# Side-chain replacements in a nanobody against bacterial thioredoxin

A tryptophan on a β-strand, a few residues ahead of the redox-active cysteine pair, is the landmark of this site on bacterial thioredoxin. Beside it lie a short loop and a helical surface bearing glutamines and histidines. Nothing here was measured, and every structure and outcome is a computed prediction.

Target sequence: MSFITTYCSHCFTRNRLPVTHIDTSAKCGRCKALLFSQTPCLGKADNFDTLINSDIPVVVDFWASWCGPCQQFAPVFHEVAHELEPRMRFVKVDTEQQSTIAARYAIRSIPTLMVFKQGKLVNQINGSLPKSMFKQWLEQFMDV

Starting nanobody (VHH): EVQLVESGGGLVQAGGSLRLSCVASGITLSRIFMAWYRQPPGNERDWVATILGDETGYADSVKGRFTVSRDNAKNTLYLQMNSLEPEDTATYYCWDGKNRIWGQGTLVTVSS

Folding the sequences together gives this model.
């Protein structure tokens, strides 16, 4: 039986569970909340490494409150999070508040979308996408 | 059930002011990602202003004229619109990013 490890949406405790139990009803073993909130998590200096260290692929939206294109894209990102989690995990990083994270990944334009698997950057897009193209782009990273 | 209700729209002369309200029920606004968007007649919906915690952001076209704020006691999001221009004419929508809920909209018409 295959297992995966991923973070809890509420307490960020790493949970190990069988792939057959990955659905929207799964509960965190520590805090008992829903493991997958189907809404983006806020990536911060104290949790970012935990969030990207997930066997389930993680897409990160780097944004800022002043960024018009970021905010125009935000409803799409949130809708897709609801539709695709737990097949993907969804994280937002406010580059104004998380300058260390932005510097580590050399974020020079926003929005920037990055996909991580097991802590490793596997793909990125500088900019945003219409909903159907965003879902199509994400599907190439979804497997076990 | 989560519901957002916008109000405060209406007809105003250029240079005037309006304050829009978005009253939430079924959710507490204090820590969630909220925003205002607007849809001008015959056009797509455009971002106006965002609030998350104490952080705010504004579209270039409204910066310095509009202020987004939140009253946690009244569970209400506000958009103060000053120095209104005819180009601000639109239906204004409140958006809750956590629950992905839109309000029904409130129409603002700015006459020249």
């Amino acid at each position: 039986m295959s297992f995966i490890t991923t973070y809890c949406s509420h307490c960020f405790t790493r949970n190990r569970l069988p792939v057959t139990h990955i659905d929207t009803s799964a509960k965190c073993g520590r805090c008992k909340a829903l493991l997958f909130s189907q809404t983006p998590c806020l990536g911060k200096a104290d949790n970012f490494d935990t969030l990207i260290n997930s066997d389930i692929p993680v897409v990160v939206d780097f944004w800022a409150s002043w960024c018009g294109p970021c905010q125009q894209f935000a409803p799409v990102f949130h809708e897709v999070a609801h539709e695709l989690e737990p097949r993907m995990r969804f994280v937002k990083v406010d580059t104004e508040q998380q300058s260390t994270i932005a510097a580590r990944y050399a974020i020079r334009s926003i929005p920037t979308l990055m996909v991580f698997k097991q802590g490793k950057l596997v793909n990125q897009i500088n900019g945003s996408l219409p909903k159907s193209m965003f879902k199509q782009w994400l599907e190439q990273f979804m497997d076990v | 059930e989560v519901q957002l209700v916008e109000s405060g729209g209406g007809l105003v002369q250029a240079g005037g002011s309006l304050r829009l309200s978005c009253v939430a029920s079924g959710i507490t606004l204090s820590r969630i990602f909220m925003a205002w968007y607007r849809q001008p007649p015959g056009n797509e919906r455009d971002w106006v202003a965002t609030i998350l915690g104490d952080e705010t952001g504004y579209a270039d076209s409204v910066k310095g004229r509009f202020t987004v704020s939140r009253d946690n006691a009244k569970n209400t999001l506000y958009l103060q619109m000053n120095s209104l221009e005819p180009e601000d004419t639109a239906t204004y929508y409140c958006w809750d990013g956590k629950n992905r809920i839109w309000g029904q909209g409130t129409l603002v018409t700015v006459s020249s």

Numbering runs sequentially along each chain, without an antibody numbering scheme.

In the starting model, the binder's F33 (CDR1) and L52 (CDR2) rested against that tryptophan, target W63. Binder E55 (CDR2) hydrogen-bonded to S65 in the target loop. The target's helical surface was met by the binder's framework (Y37, R45, W47, W102), CDR2 (T50) and CDR3 (W95, G97, R100).

All replacements were in the binder. Each variant was built on and compared with the baseline, meaning the best design up to that point.

## E55A/G97E/R100Y

E55 hydrogen-bonded to target S65 but lay near the like-charged target D94. The backbone of G97 bonded to target H78, while R100 leaned on target H78 and H82 and bonded to the latter.

Predicted affinity fell, and the variant could not be placed reliably on the target. Alanine and tyrosine each changed a hydrogen-bonding side chain, but no single replacement could be blamed.

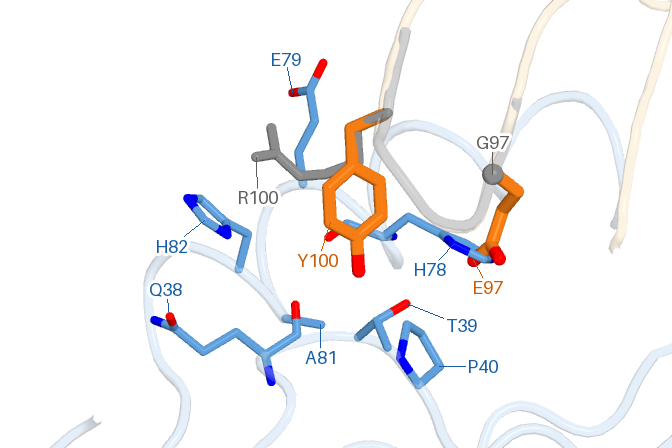
R100Y and G97E overlaid on the baseline pose near target H78, E79 and H82, with old side chains gray, new ones orange and target residues blue. Each close-up shows one of several predicted models, with close polar atoms joined by dashes; only those that persist from model to model count as bonds in the text.

## F33W

F33 in CDR1 made an aromatic contact with target W63. With tryptophan in its place, the design underperformed in silico. No trustworthy pose emerged, so there were no contacts to explain why the larger ring fared worse in this background.

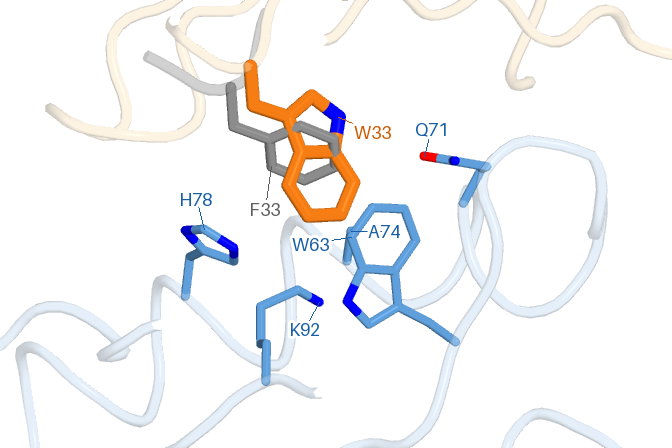
F33W among target W63, Q71, A74, H78 and K92.

## F33I/E55D/T56Y

This variant changed the ring against target W63, the glutamate bonded to target S65, and T56, a CDR2 residue that only grazed S65.

It underperformed in silico, with an uncertain binding mode. Isoleucine gives up the flat aromatic face and aspartate has less reach than glutamate, so either may have contributed.

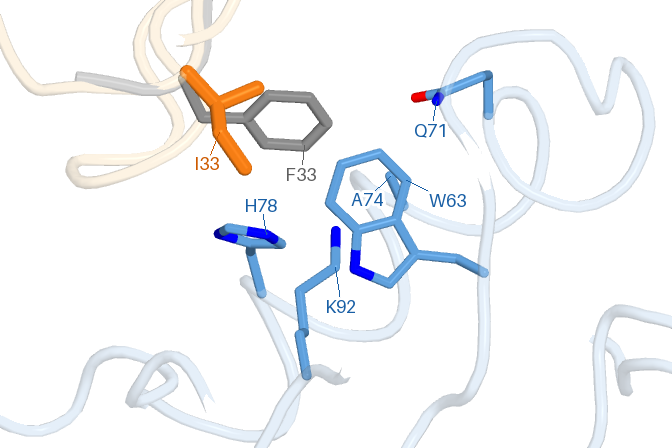
F33I overlaid on the baseline pose, with target W63, A74 and K92.

## F33Y/T56V/G97N

F33 touched target W63, T56 sat at the fringe of target S65, and G97 held target H78 through its backbone.

These modest-looking replacements lowered predicted affinity and left the pose unresolved. The cost could not be divided among the added hydroxyl, the lost hydroxyl and the lost glycine.

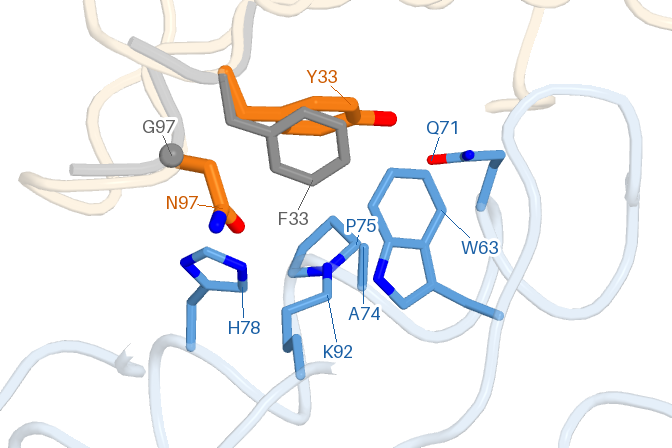
F33Y and G97N overlaid on the baseline pose, near target W63, A74 and H78.

## F33Y/G57D/G97K

Here the tyrosine next to target W63 came with charges in place of two glycines: G57 in CDR2, which brushed target S65, and G97, bonded to target H78.

Again predicted affinity fell, and no dependable complex was obtained. F33Y was shared with the previous variant, but both also replaced G97, so tyrosine was not shown to be the cause.

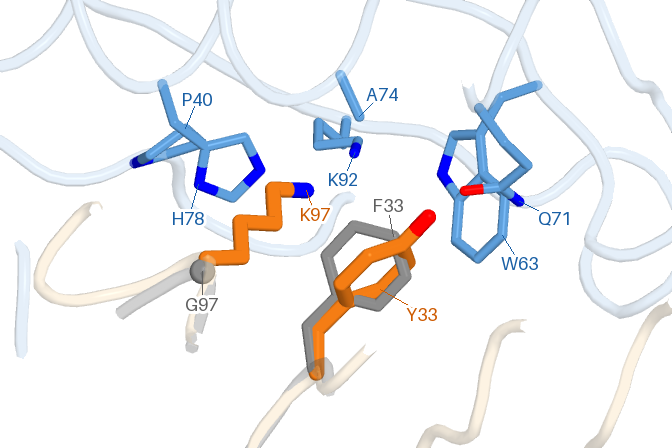
F33Y and G97K overlaid on the baseline pose, with target W63, H78 and K92.

## T50D/Y58D/G97A

T50 both nestled against target Q71 and hydrogen-bonded to it. Y58 in CDR2 hardly reached target S65, and G97 supplied its backbone bond to target H78.

The variant underperformed in silico and had no reliable placement. One possible cost was putting a carboxylate, which is expensive to strip of water, into the close contact with Q71.

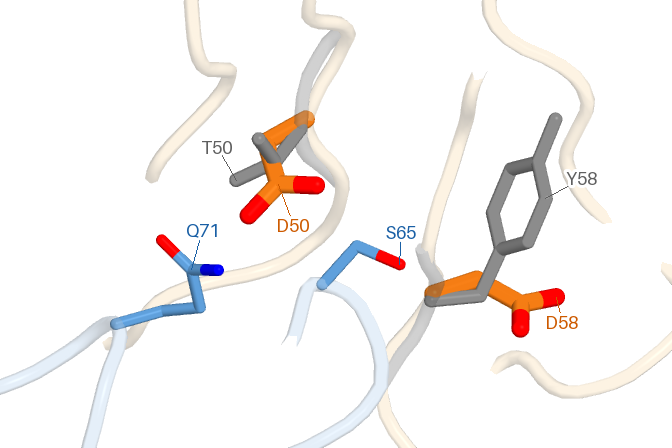
T50D and Y58D overlaid on the baseline pose, beside target S65 and Q71.

## F33M/T50N/Y58F

These replacements affected F33's contact with target W63, T50's bond to target Q71, and Y58 at the margin of target S65.

A fall in predicted affinity followed, with the docking left in doubt. Methionine stays hydrophobic and asparagine stays polar, but keeping the chemical class may not have preserved the fit.

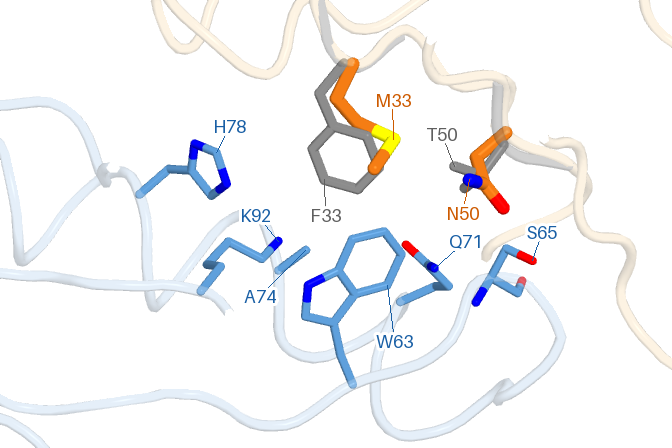
F33M and T50N overlaid on the baseline pose, near target W63 and Q71.

## R100V

R100 in CDR3 lay along target H78 and H82, with a hydrogen bond to H82. Valine raised predicted affinity, and R100V was carried forward.

V100 lost the hydrogen bond but touched both histidines and also target E79. A compact, rigid side chain probably fitted this helical surface at less cost than a long arginine, which must give up flexibility and water to bind.

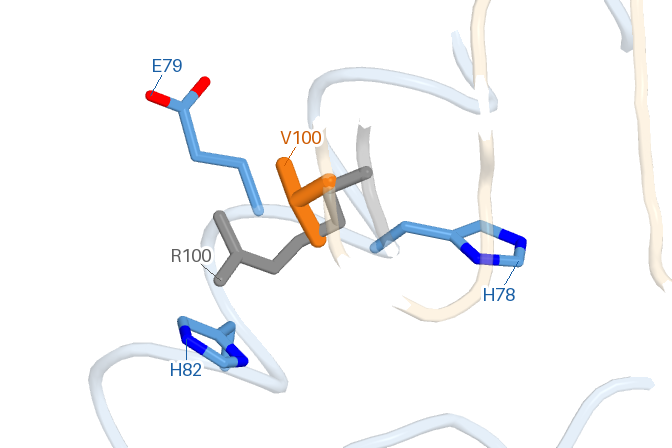
R100V against target H78, E79 and H82.

## E55R/Y58N/G97T

In the new baseline, E55 touched target S65 and remained close to target D94. Y58 was peripheral to S65, and G97 kept its backbone bond to target H78.

Predicted affinity fell sharply, and the pose became unreliable. Reversing the charge near D94 looks attractive on paper, but any benefit was either absent or outweighed by the other replacements.

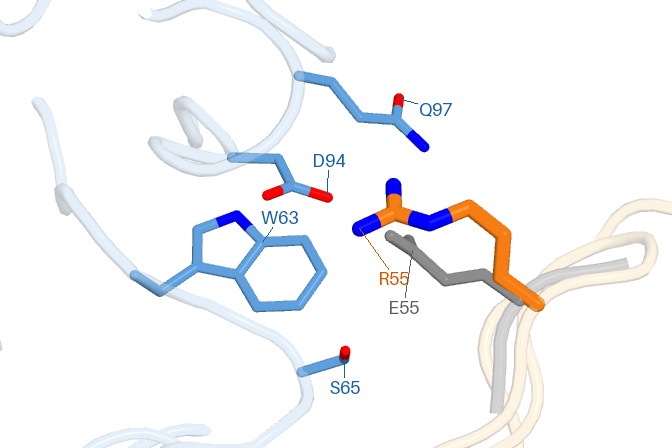
E55R overlaid on the baseline pose, with target W63, S65 and D94.

## G97E

G97 met target H78 through a backbone hydrogen bond. Glutamate, introduced alone on the R100V baseline, underperformed in silico.

E97 kept that bond and added close contact with H78, while binder E55 lost its close contact with target S65. These small shifts did not clearly explain the result.

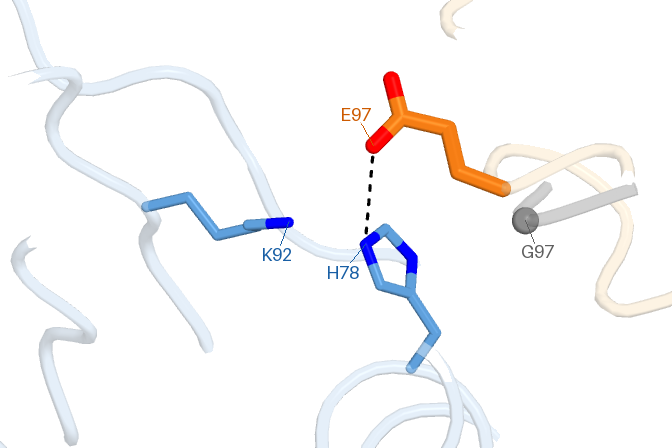
G97E with target H78 and K92.

## L52W/G57L/V100N

L52 rested on target W63, G57 skimmed target S65, and V100 covered target H78, E79 and H82.

The design underperformed by a wide margin in silico, with no credible pose. The bulkier CDR2 residues may have crowded the interface, or asparagine may have been a poor substitute for valine's nonpolar surface.

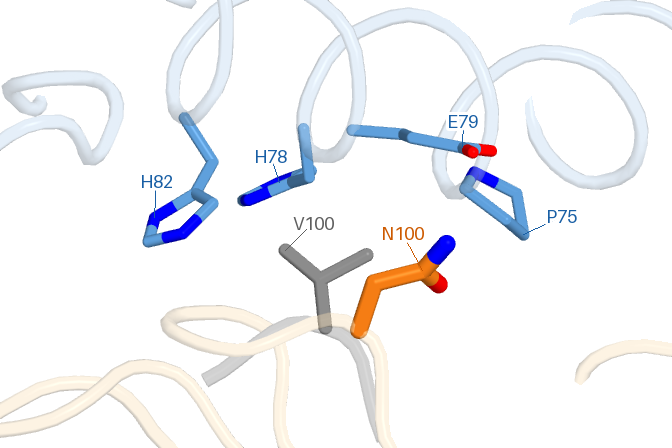
V100N beside target P75, H78, E79 and H82.

## F33W/G57N/K98Y

In this baseline F33 touched target W63 and H78. G57 made only glancing contact with target S65, as did K98 (CDR3) with target T39.

Predicted affinity rose, and all three replacements joined R100V in the baseline.

W33 kept both contacts and extended to target A74 and K92. N57 settled against S65 and hydrogen-bonded to it, while Y98 stayed marginal. Binder L52 lost contact with W63, and binder E55 no longer pressed against S65 or sat near target D94. Broader ring contact, the new bond and less charge repulsion could all have helped. Since F33W alone had underperformed on the starting design, its value apparently depended on the surrounding sequence.

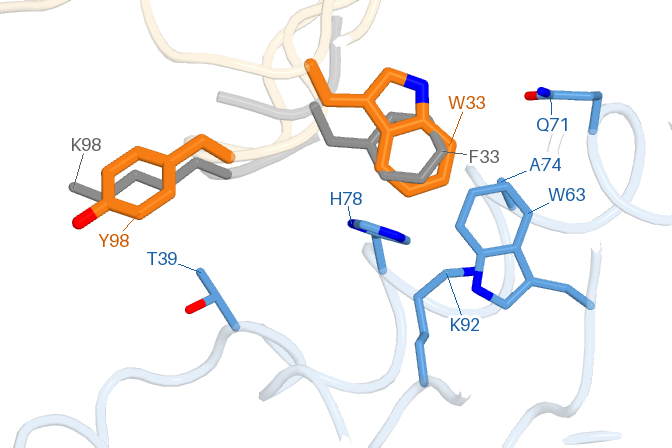
F33W and K98Y with target T39, W63, A74, H78 and K92.

## N57S

N57 sat against target S65 and formed a hydrogen bond with it. Serine left predicted affinity essentially unchanged, so asparagine stayed.

S57 still touched S65, now bonding to its backbone and also to target Q71, and binder L52 regained target W63. Either small polar residue seemed able to serve this loop, and the extra contacts brought no clear gain.

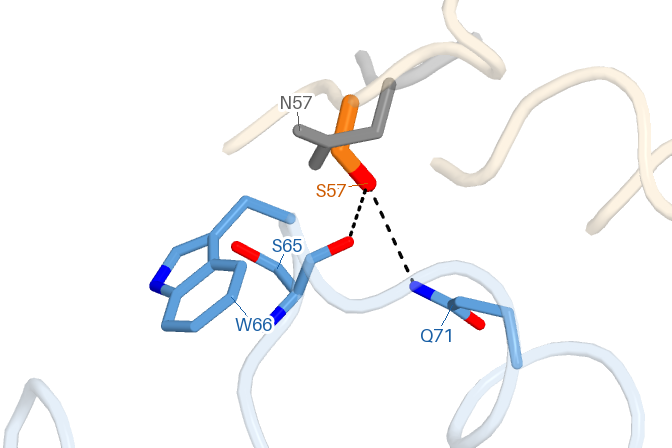
N57S near target S65, W66 and Q71.

## N57K

The same asparagine, bonded to target S65, was replaced with lysine. This time predicted affinity fell steeply, and the complex could not be modelled with confidence. Given that serine was tolerated, lysine's length or charge was the likely problem beside the target loop.

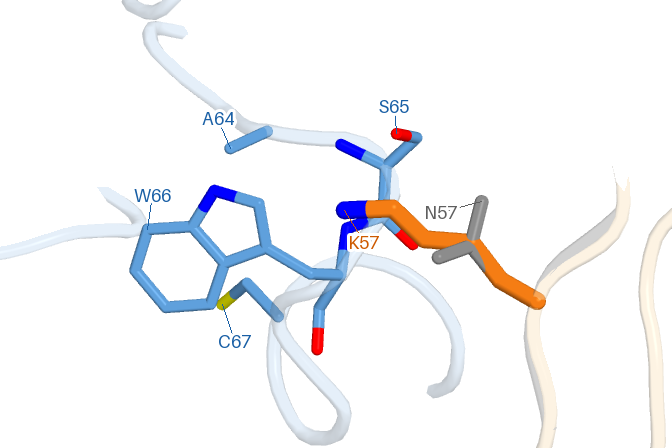
N57K overlaid on the baseline pose, beside target A64, S65, W66 and C67.

## G97E

G97 still bonded to target H78 through its backbone, but the baseline now included W33, N57 and Y98. Here glutamate strongly outperformed glycine in silico and was kept.

E97 itself showed just the same backbone bond. The gains were elsewhere in the binder: L52 against target W63, Y98 against target T39 and V100 against target H82. Glutamate may have steadied CDR3 in a shape that suited the new neighbors, though its own contacts did not explain so large an effect. The same replacement had lowered predicted affinity before those neighbors arrived.

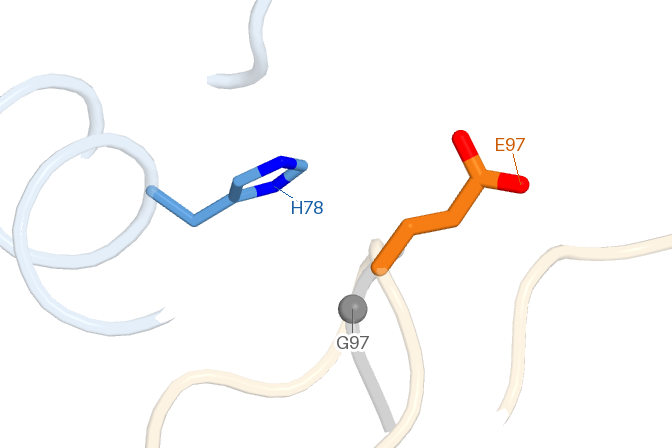
G97E next to target H78.

## E55R/N57K/V100T

E55 and N57 both hydrogen-bonded to target S65, and N57 also touched target W66. V100 spanned target H78, E79 and H82.

Predicted affinity fell a long way. R55 found no stable partner, and K57 retained only W66, so both bonds to S65 were gone. T100 bonded to H78 but lost E79 and H82. Binder L52 and Y98 also lost their contacts with target W63 and T39. N57K had been very costly alone and may account for much of this, leaving the other replacements' shares unknown.

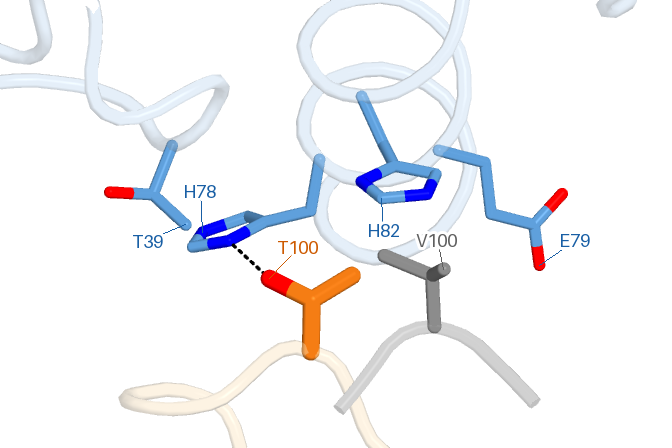
V100T with target T39, H78, E79 and H82.

## W33F

W33 now lay against target W63, A74 and K92 and hydrogen-bonded to target Q71. Restoring phenylalanine caused a large fall in predicted affinity.

F33 reached only W63. Binder L52 also lost W63, and binder N57 lost target W66. Phenylalanine is smaller and lacks the indole NH, which plausibly explains the lost reach and bond. This isolated tryptophan's value in this background, although it had been unfavorable in the starting one.

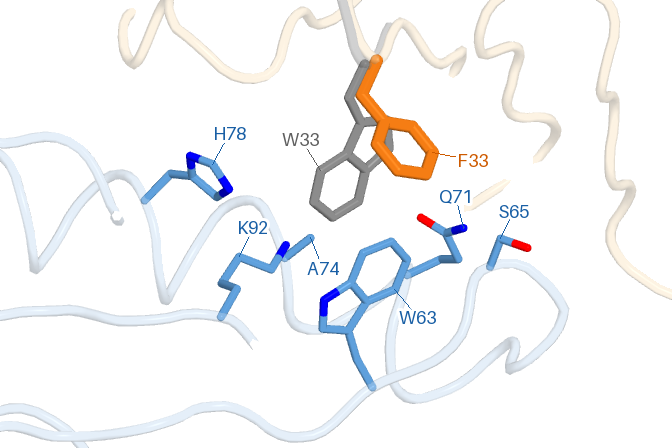
W33F among target W63, Q71, A74 and K92.

## T50Q

T50 fitted against target Q71 and hydrogen-bonded to it. The glutamine variant underperformed heavily in silico.

Q50 still touched Q71 but made no bond, and binder L52 and N57 lost their contacts with target W63 and W66. The longer side chain probably misplaced its polar group and disturbed the rest of CDR2. The earlier aspartate and asparagine variants were consistent with a preference for threonine, though both carried other replacements.

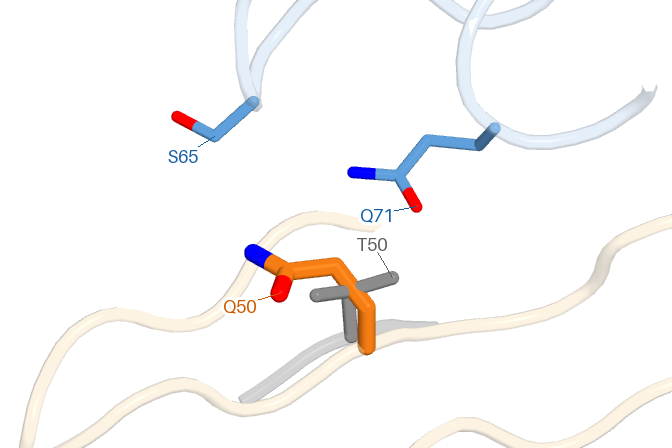
T50Q beside target S65 and Q71.

## The resulting design

The best design overall carried F33W/G57N/G97E/K98Y/R100V. It far outperformed the starting nanobody in silico, and its interface was predicted with confidence.

Final sequence: EVQLVESGGGLVQAGGSLRLSCVASGITLSRIWMAWYRQPPGNERDWVATILGDETNYADSVKGRFTVSRDNAKNTLYLQMNSLEPEDTATYYCWDEYNVIWGQGTLVTVSS

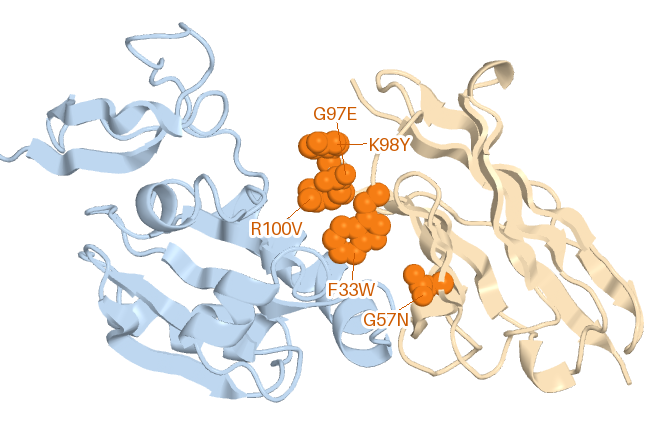
The whole final complex, with the target pale blue, the binder pale orange and side chains that differ from the start as orange spheres.

## What this target wants from a binder

The predictions favored tryptophan at binder position 33, bridging target W63, A74 and K92 and bonding to Q71, with binder L52 alongside. Target Q71 was also best served by the short hydroxyl side chain of T50. For the loop at target S65, they favored asparagine or serine at binder position 57. Binder E55 also bonded there, though it was never replaced alone.

Along the helix, the preferred residue at binder position 100 was a compact hydrophobic valine over target H78, E79 and H82. Glutamate was favored at binder position 97, but only with W33, N57 and Y98 present. Y98 reached target T39, although its own contribution was not isolated.

The rest of the modelled interface was never varied. Binder Y37, R45 and W47 held target Q71 and Q72 through hydrogen bonds involving backbone atoms, while binder Y37, W95 and W102 surrounded target P75.

The predictions argued against lysine at binder position 57, glutamine at 50 and a return to phenylalanine at 33. Arginine at 55 appeared only in poorly performing combinations. They also cautioned against discarding a replacement after one background, since F33W and G97E each lowered predicted affinity in an earlier design and were strongly favored in the final one.